# Editing a nanobody against a Planococcus molybdate metabolism regulator

The target is a molybdate metabolism regulator from Planococcus, possibly just one domain of the protein. The site is mostly a surface of β-strands and their connecting loops.

Target sequence: MEKSLVCITAYSNKFWKIKAQGNVFIVLYGKIGSGGSVNTKEFPSEELCLKEAYKLIDSKLKKGYRESDQEEEWSSRFSQKLDNLK

Starting nanobody: EVQLQASGGGFVQPGGSLRLSCAASGSGSSLRTVGWFRQAPGKEREFVSAIIGGTSEISYYADSVKGRFTISRDNSKNTVYLQMNSLRAEDTATYYCAPNKNMNPNRGPAYWGQGTQVTVSS

Backbone model:
Amino acid sequence: MEKSLVCITAYSNKFWKIKAQGNVFIVLYGKIGSGGSVNTKEFPSEELCLKEAYKLIDSKLKKGYRESDQEEEWSSRFSQKLDNLK
Amino acid sequence: EVQLQASGGGFVQPGGSLRLSCAASGSGSSLRTVGWFRQAPGKEREFVSAIIGGTSEISYYADSVKGRFTISRDNSKNTVYLQMNSLRAEDTATYYCAPNKNMNPNRGPAYWGQGTQVTVSS
Repeated sequence: MEKSLVCITAYSNKFWKIKAQGNVFIVLYGKIGSGGSVNTKEFPSEELCLKEAYKLIDSKLKKGYRESDQEEEWSSRFSQKLDNLK
Repeated sequence: EVQLQASGGGFVQPGGSLRLSCAASGSGSSLRTVGWFRQAPGKEREFVSAIIGGTSEISYYADSVKGRFTISRDNSKNTVYLQMNSLRAEDTATYYCAPNKNMNPNRGPAYWGQGTQVTVSS
């Protein structure tokens, strides 16, 4: 399971990405265009890992983050922006 | 705090391969969670790959290296490896490994150590 969220306003330009696999998830987050920060968390089960992952996603959506469901130009721009920072 | 030492860097042509090693320094700690980051001159440190868990190995890769790099662990040697194949000029950087589940690229030199240089040039 993997989700990518962004929060882009006049005063915010942040990304938040989560990937859950087995009983572990990894979160990559920070300013769009930066290398970002990494946080990982391990759980006793896959079920609990997914439950917590979706809880975090929901919390970010409530804070004004939106996801890139459509895999549209935004996702391409974001990936290209990361590449340009090399 | 555990300090890890990255090694195995070198000079290689595009399309070549290298294997990096990450081992604990000054501590007897087990390597449960290890992340690889890299930093090119004038750029911020960026995530490359992570291996997570003790008995159940779960691996993550940045999109830019997926399919080319493989992270693995040898528990008998308490060492994590990063196998880098199909290397490109853009992979040129100092590579660092870090032990904690909270890997902030802006942490200081005591956390990151000296790293190991990888140079990919024709």

All structures and outcomes here are computational predictions, not experimental measurements. Numbering is sequential along each chain, not by an antibody scheme, and residues are the nanobody's unless labeled as the target's.

At the start, I52, I58, F47 and Y60 cover a largely hydrophobic patch formed by target V24, I26, L28 and V38. CDR3 pairs backbone to backbone with target V38 and T40, while R32 and D63 form salt bridges with target E42 and K17, respectively. Each trial edits the best design so far, the incumbent, and is judged against it.

## Trial 1: R32F and K101Y

R32 in CDR1 pairs with target E42, and K101 in CDR3 packs against target T40 and bonds to its backbone. With both made aromatic, the design ranks worse. No reliable pose emerges; losing the salt bridge is one possible cause.

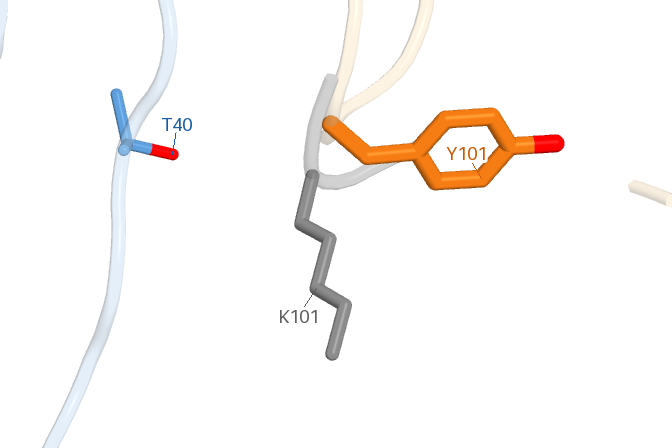
K101Y beside target T40, with the old side chain gray, the new one orange and target residues blue. Each close-up shows one of several predicted models, with close polar atoms joined by dashes; a bond that most other predictions lack is treated as absent in the text.

## Trial 2: I52T, K101R and P105L

I52 in CDR2 rests on target V24 and T40, K101 also meets target T40, and P105 in CDR3 lies against target G36 and S37. The calculation disfavors this trio. The pose is uncertain, though threonine may be too small and polar for isoleucine's place.

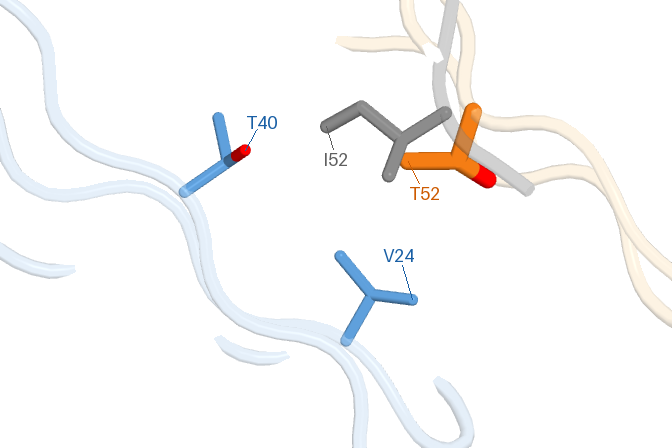
I52T overlaid on the earlier pose, with target V24 and T40.

## Trial 3: S56R

S56 in CDR2 has no lasting contact with the target. Arginine here brings a large predicted gain, and the variant becomes the incumbent.

R56 packs against target Q21 and G22 and forms a salt bridge with target E46, on a helix. Nearby, T55 gains a hydrogen bond to the backbone of target N23, the E57 backbone bonds to target Q21, and I58 reaches target I26, although K101 stops packing on target T40. The long, positive side chain probably anchors the whole loop.

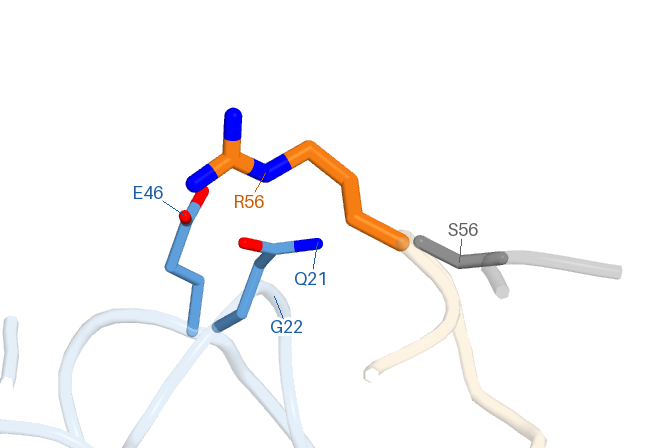
S56R with target Q21, G22 and E46, the old binder overlaid on the new pose.

## Trial 4: R32K, R56G and P105V

R32 and R56 hold salt bridges to target E42 and E46, and P105 touches target G36 and S37. After these edits, the modelled interface deteriorates.

Neither K32 nor G56 keeps a steady contact, while V105 still meets both of proline's partners. The pose shifts, T55 loses backbone hydrogen bonds with target N23, and K66 comes near the like-charged target K19. The missing salt bridges are plausible culprits.

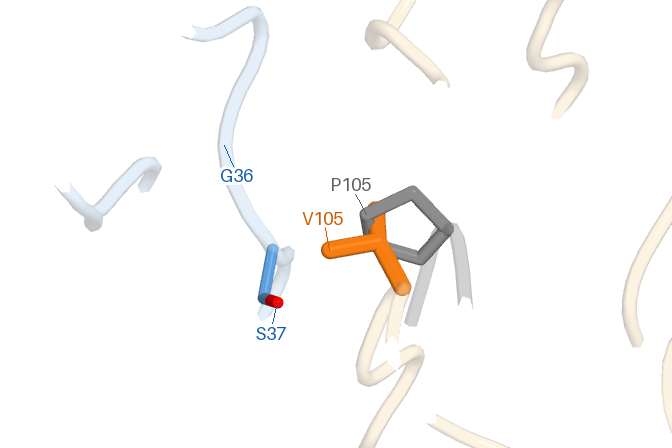
P105V with target G36 and S37.

## Trial 5: M103F

M103 in CDR3 packs on target V38, and their backbones share a hydrogen bond. The phenylalanine variant is a far poorer predicted binder. F103 trades both interactions for packing on target S37, and I58 loses target A20 and I26. In this setting, the rigid ring seems to disturb how the nanobody sits.

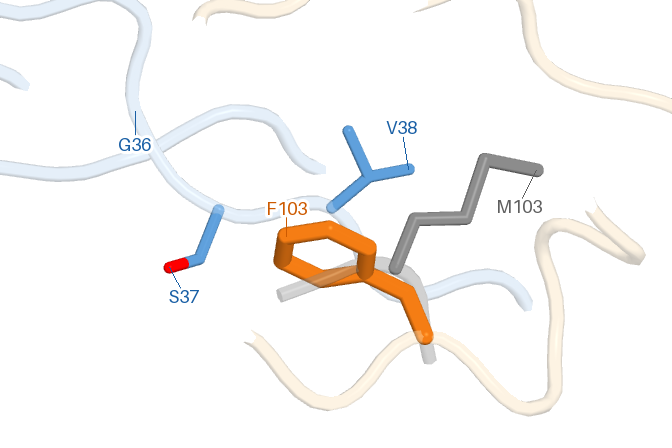
M103F with target G36, S37 and V38.

## Trial 6: R32T, T55L and P105M

T55 in CDR2 packs and hydrogen-bonds with target N23, R32 pairs with target E42, and P105 covers target G36 and S37. This combination ranks far worse and yields no dependable pose. Leucine lacks threonine's hydroxyl and T32 has no charge, so lost polar interactions may contribute.

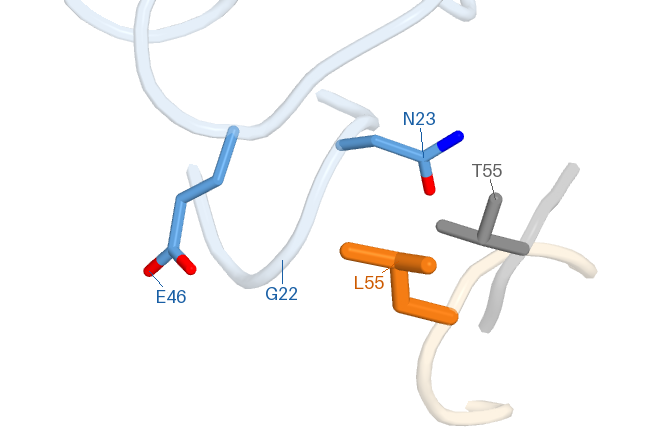
T55L with target G22, N23 and E46.

## Trial 7: G54Y, T55N and I58N

In CDR2, G54 only grazes target N23 and V24, T55 bonds to target N23, and I58 nestles among target K19, A20, Q21, V24, F25 and I26. The result is a large predicted loss, with no trustworthy placement. Asparagine may suit the hydrophobic seat at 58 poorly, and tyrosine could crowd the loop.

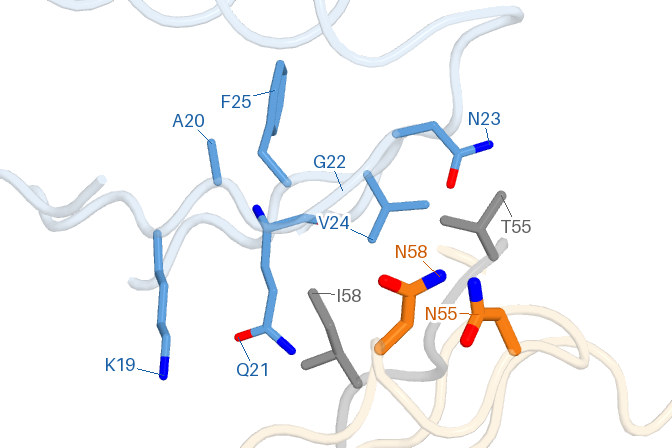
I58N and T55N with target K19 through F25.

## Trial 8: R32Q, I58T and N102G

These edits replace R32, the partner of target E42; I58, which packs around target V24 and I26; and N102 in CDR3, which hydrogen-bonds to target N39. The calculation strongly disfavors them and settles on no clear pose. With all three loops altered, the blame cannot be assigned.

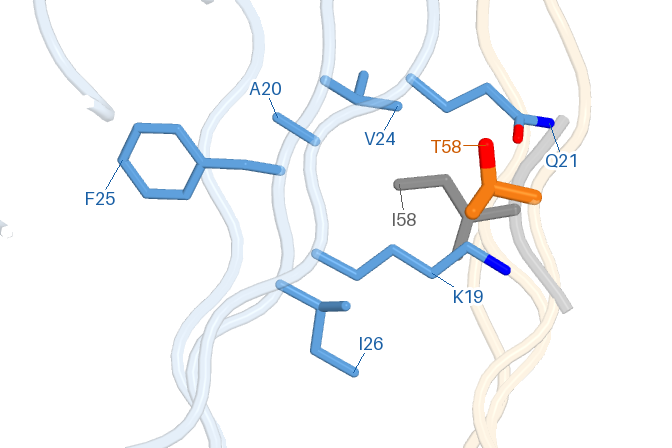
I58T overlaid on the earlier pose, with target K19, A20, Q21, V24, F25 and I26.

## Trial 9: E57T and I58Y

E57 in CDR2 bonds through its backbone to target Q21, next to the broadly packed I58. The modelled interface deteriorates sharply.

T57 has no steady contact, and Y58 touches only target Q21, G22 and V24. Despite some new contacts elsewhere, T55 loses its bond to the backbone of target N23, and R56 its packing on target Q21. Tyrosine may be too bulky for isoleucine's seat.

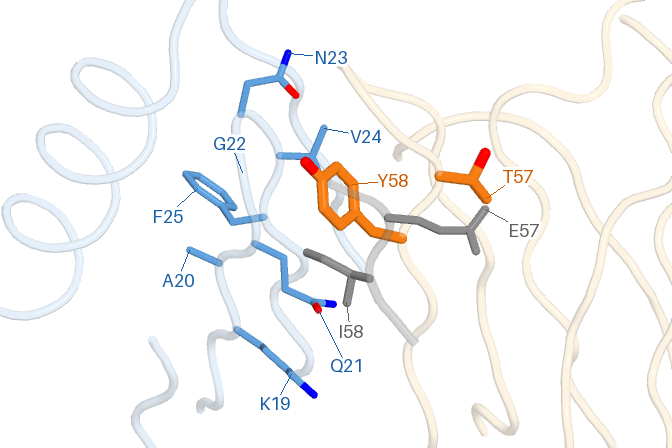
I58Y and E57T with target K19 through F25.

## Trial 10: R32S and P105I

R32 again starts paired with target E42, and P105 against target G36 and S37. The variant ranks far worse. I105 stays with both of proline's partners, but S32 makes no steady contact and I58 loses target A20 and I26. Suspicion falls on the missing salt bridge, though neither edit is tested alone.

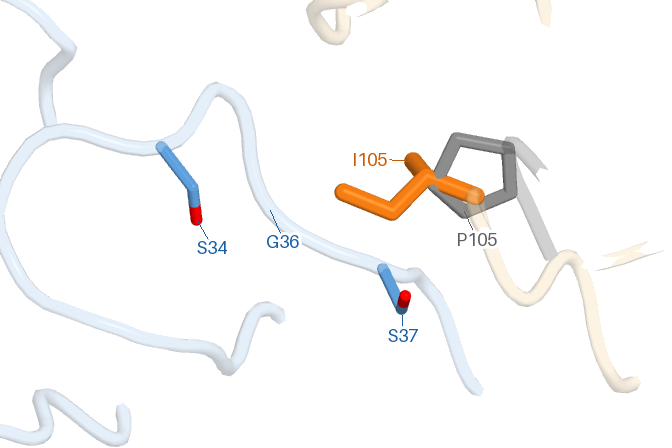
P105I with target S34, G36 and S37.

## Trial 11: G28T and I58L

G28 in CDR1 has no regular target partner, whereas I58 packs along target K19 to Q21 and V24 to I26. The pair is favored by the calculation, and both edits enter the incumbent.

T28 also stays out of contact, and L58 keeps all of isoleucine's partners except target F25. Leucine's different branching may fit better, but an indirect effect of T28 is also possible.

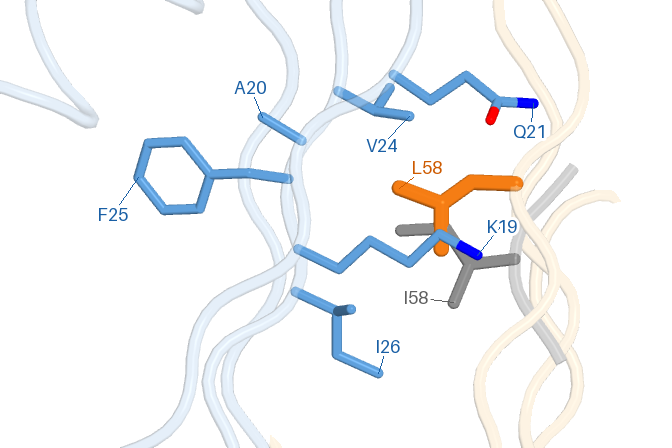
I58L with target K19, A20, Q21, V24, F25 and I26.

## Trial 12: G53A, M103F and P105T

G53 in CDR2 brushes target V24, M103 packs and pairs with target V38, and P105 rests on target G36 and S37. Together the edits give a better predicted binder, the new incumbent.

A53 still only brushes target V24, F103 packs on target V38 without the backbone bond, and T105 has no steady contact. The contacts do not explain the gain. Since M103F alone was costly in trial 5, its effect appears to depend on context.

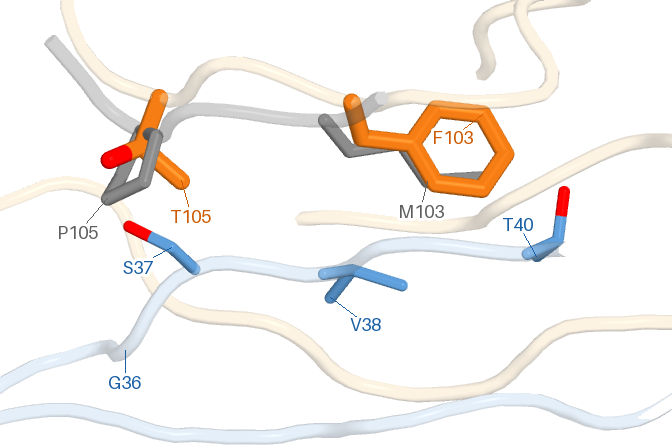
M103F and P105T with target G36, S37, V38 and T40.

## Trial 13: R56K

R56 lies on target Q21 and G22 and pairs with target E46. With lysine, the ranking is about the same, so arginine stays. K56 gives up target Q21 but keeps the other two, suggesting that a long reach and positive charge matter most.

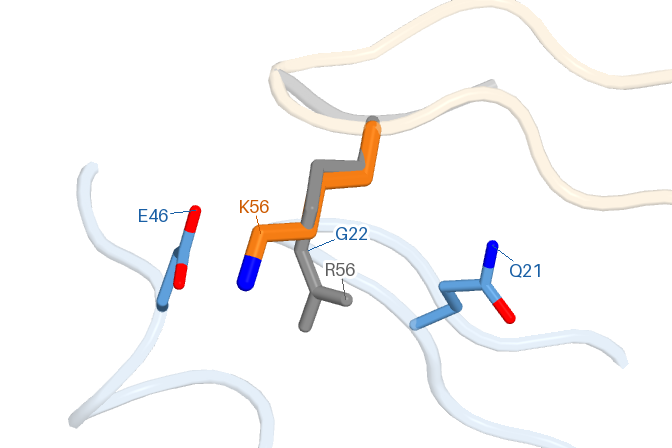
R56K with target Q21, G22 and E46.

## Trial 14: A53G and T105P

A53 has only a glancing contact with target V24, and T105 has no steady partner. Reverting both brings a predicted loss. G53 still skims target V24 and P105 stays unengaged, while K101 gains a salt bridge to target E42. These contacts do not account for the loss; alanine may steady CDR2, or proline may sit poorly with F103.

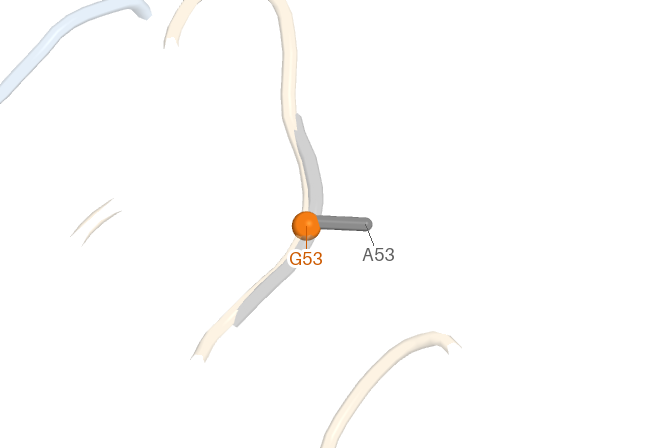
A53G, with no target residue close enough to be drawn.

## Trial 15: L58R

L58 packs against target K19, A20, Q21, V24 and I26. Arginine alone makes the design rank far worse, with no credible pose. It would bring a positive charge into a largely hydrophobic seat beside target K19, a likely mismatch.

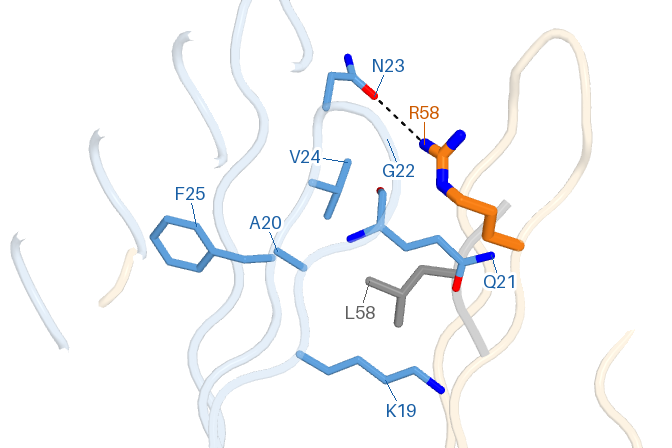
L58R with target K19 through F25.

## Trial 16: F103M and T105P

F103 packs on target V38, and T105 lacks a steady contact. Restoring the original residues leaves the ranking essentially unchanged, and the incumbent stands.

M103 recovers the backbone bond to target V38, and P105 again meets target G36 and S37. This variant differs from the trial 11 design only by G53A, which points to alanine as the source of trial 12's gain, perhaps by restricting the loop's flexibility.

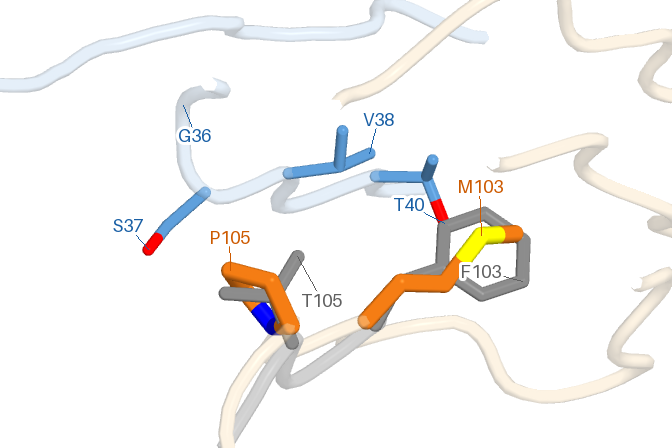
F103M and T105P with target G36, S37, V38 and T40.

## Trial 17: F103H

The F103 ring rests against target V38. Swapping it for histidine is disfavored by the calculation. H103 holds no steady contact, probably because a more polar ring is a weaker match for valine.

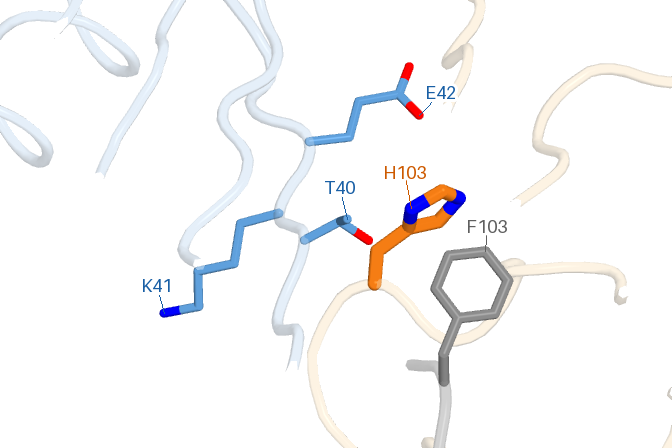
F103H with target T40, K41 and E42, the old binder overlaid on the new pose.

## Trial 18: R32F, N102S and F103Y

R32 pairs with target E42, N102 currently has no steady partner, and F103 packs on target V38. A large predicted loss follows.

S102 hydrogen-bonds to target N39, and Y103 both packs and pairs with target V38. However, F32 is unengaged and T55 loses a hydrogen bond to target E46. The new CDR3 bonds apparently cannot offset those losses.

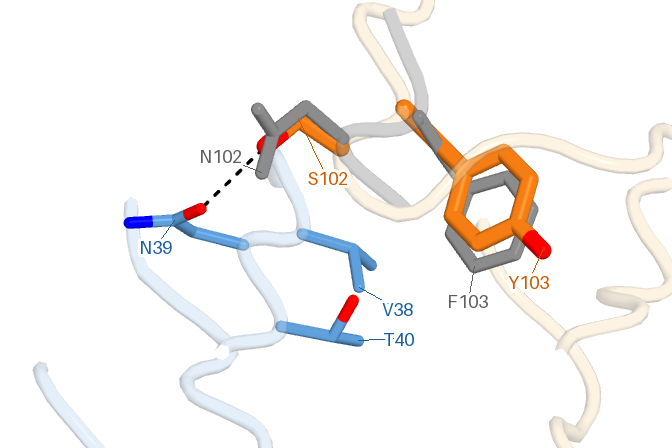
F103Y and N102S with target V38, N39 and T40.

## Trial 19: N100G, F103M and T105P

In CDR3, neither N100 nor T105 has a steady contact, and F103 lies on target V38. The modelled interface improves, and this variant becomes the incumbent.

G100 makes no steady contact either, but M103 and P105 regain their original interactions, and N102 bonds to target N39 again. The two reversions were neutral in trial 16, so N100G makes the difference. Glycine may let CDR3 bend more easily against the target strand.

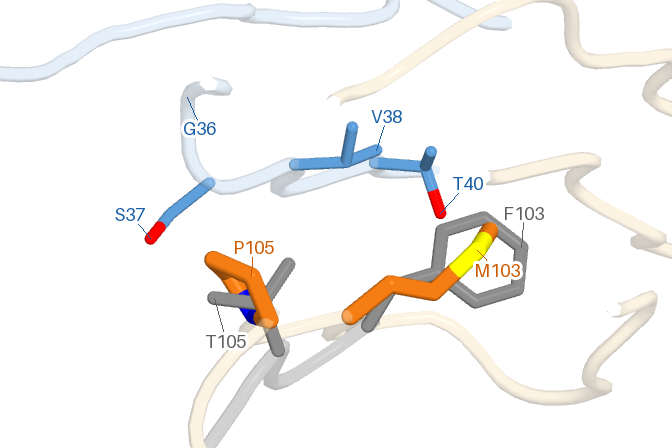
F103M and T105P with target G36, S37, V38 and T40.

## The resulting design

The trial 19 design is the best overall, carrying G28T, G53A, S56R, I58L and N100G. It ranks far better than the start, and its interface is predicted with confidence.

Final sequence: EVQLQASGGGFVQPGGSLRLSCAASGSTSSLRTVGWFRQAPGKEREFVSAIIAGTRELSYYADSVKGRFTISRDNSKNTVYLQMNSLRAEDTATYYCAPGKNMNPNRGPAYWGQGTQVTVSS

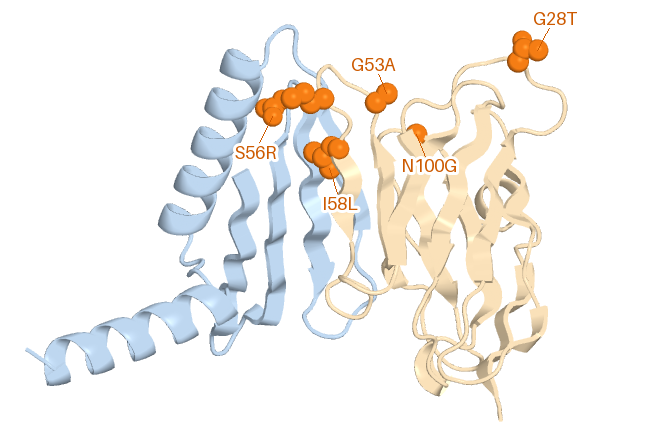
The final complex, with the target pale blue, the binder pale orange and side chains that differ from the start as orange spheres.

## What this target wants

The predictions favor a long, positive side chain at 56, arginine or lysine, reaching target E46. They also favor keeping R32 for target E42: every variant replacing it ranks worse, though always alongside other edits. T55 holds target N23, and framework D63 and K66 pair with target K17 and E2.

The hydrophobic patch is covered by I52, L58, F47 and Y60. At 58, the calculation prefers leucine or isoleucine. Arginine there is strongly disfavored, as are the combinations containing asparagine, threonine or tyrosine.

In CDR3, the favored arrangement pairs the backbones of K101 and M103 with target T40 and V38, with N102 bonding to target N39. Methionine is the dependable choice at 103, phenylalanine depends on context, and histidine is best avoided. Finally, the predictions favor alanine at 53 and glycine at 100, which hardly touch the target and probably act through loop shape.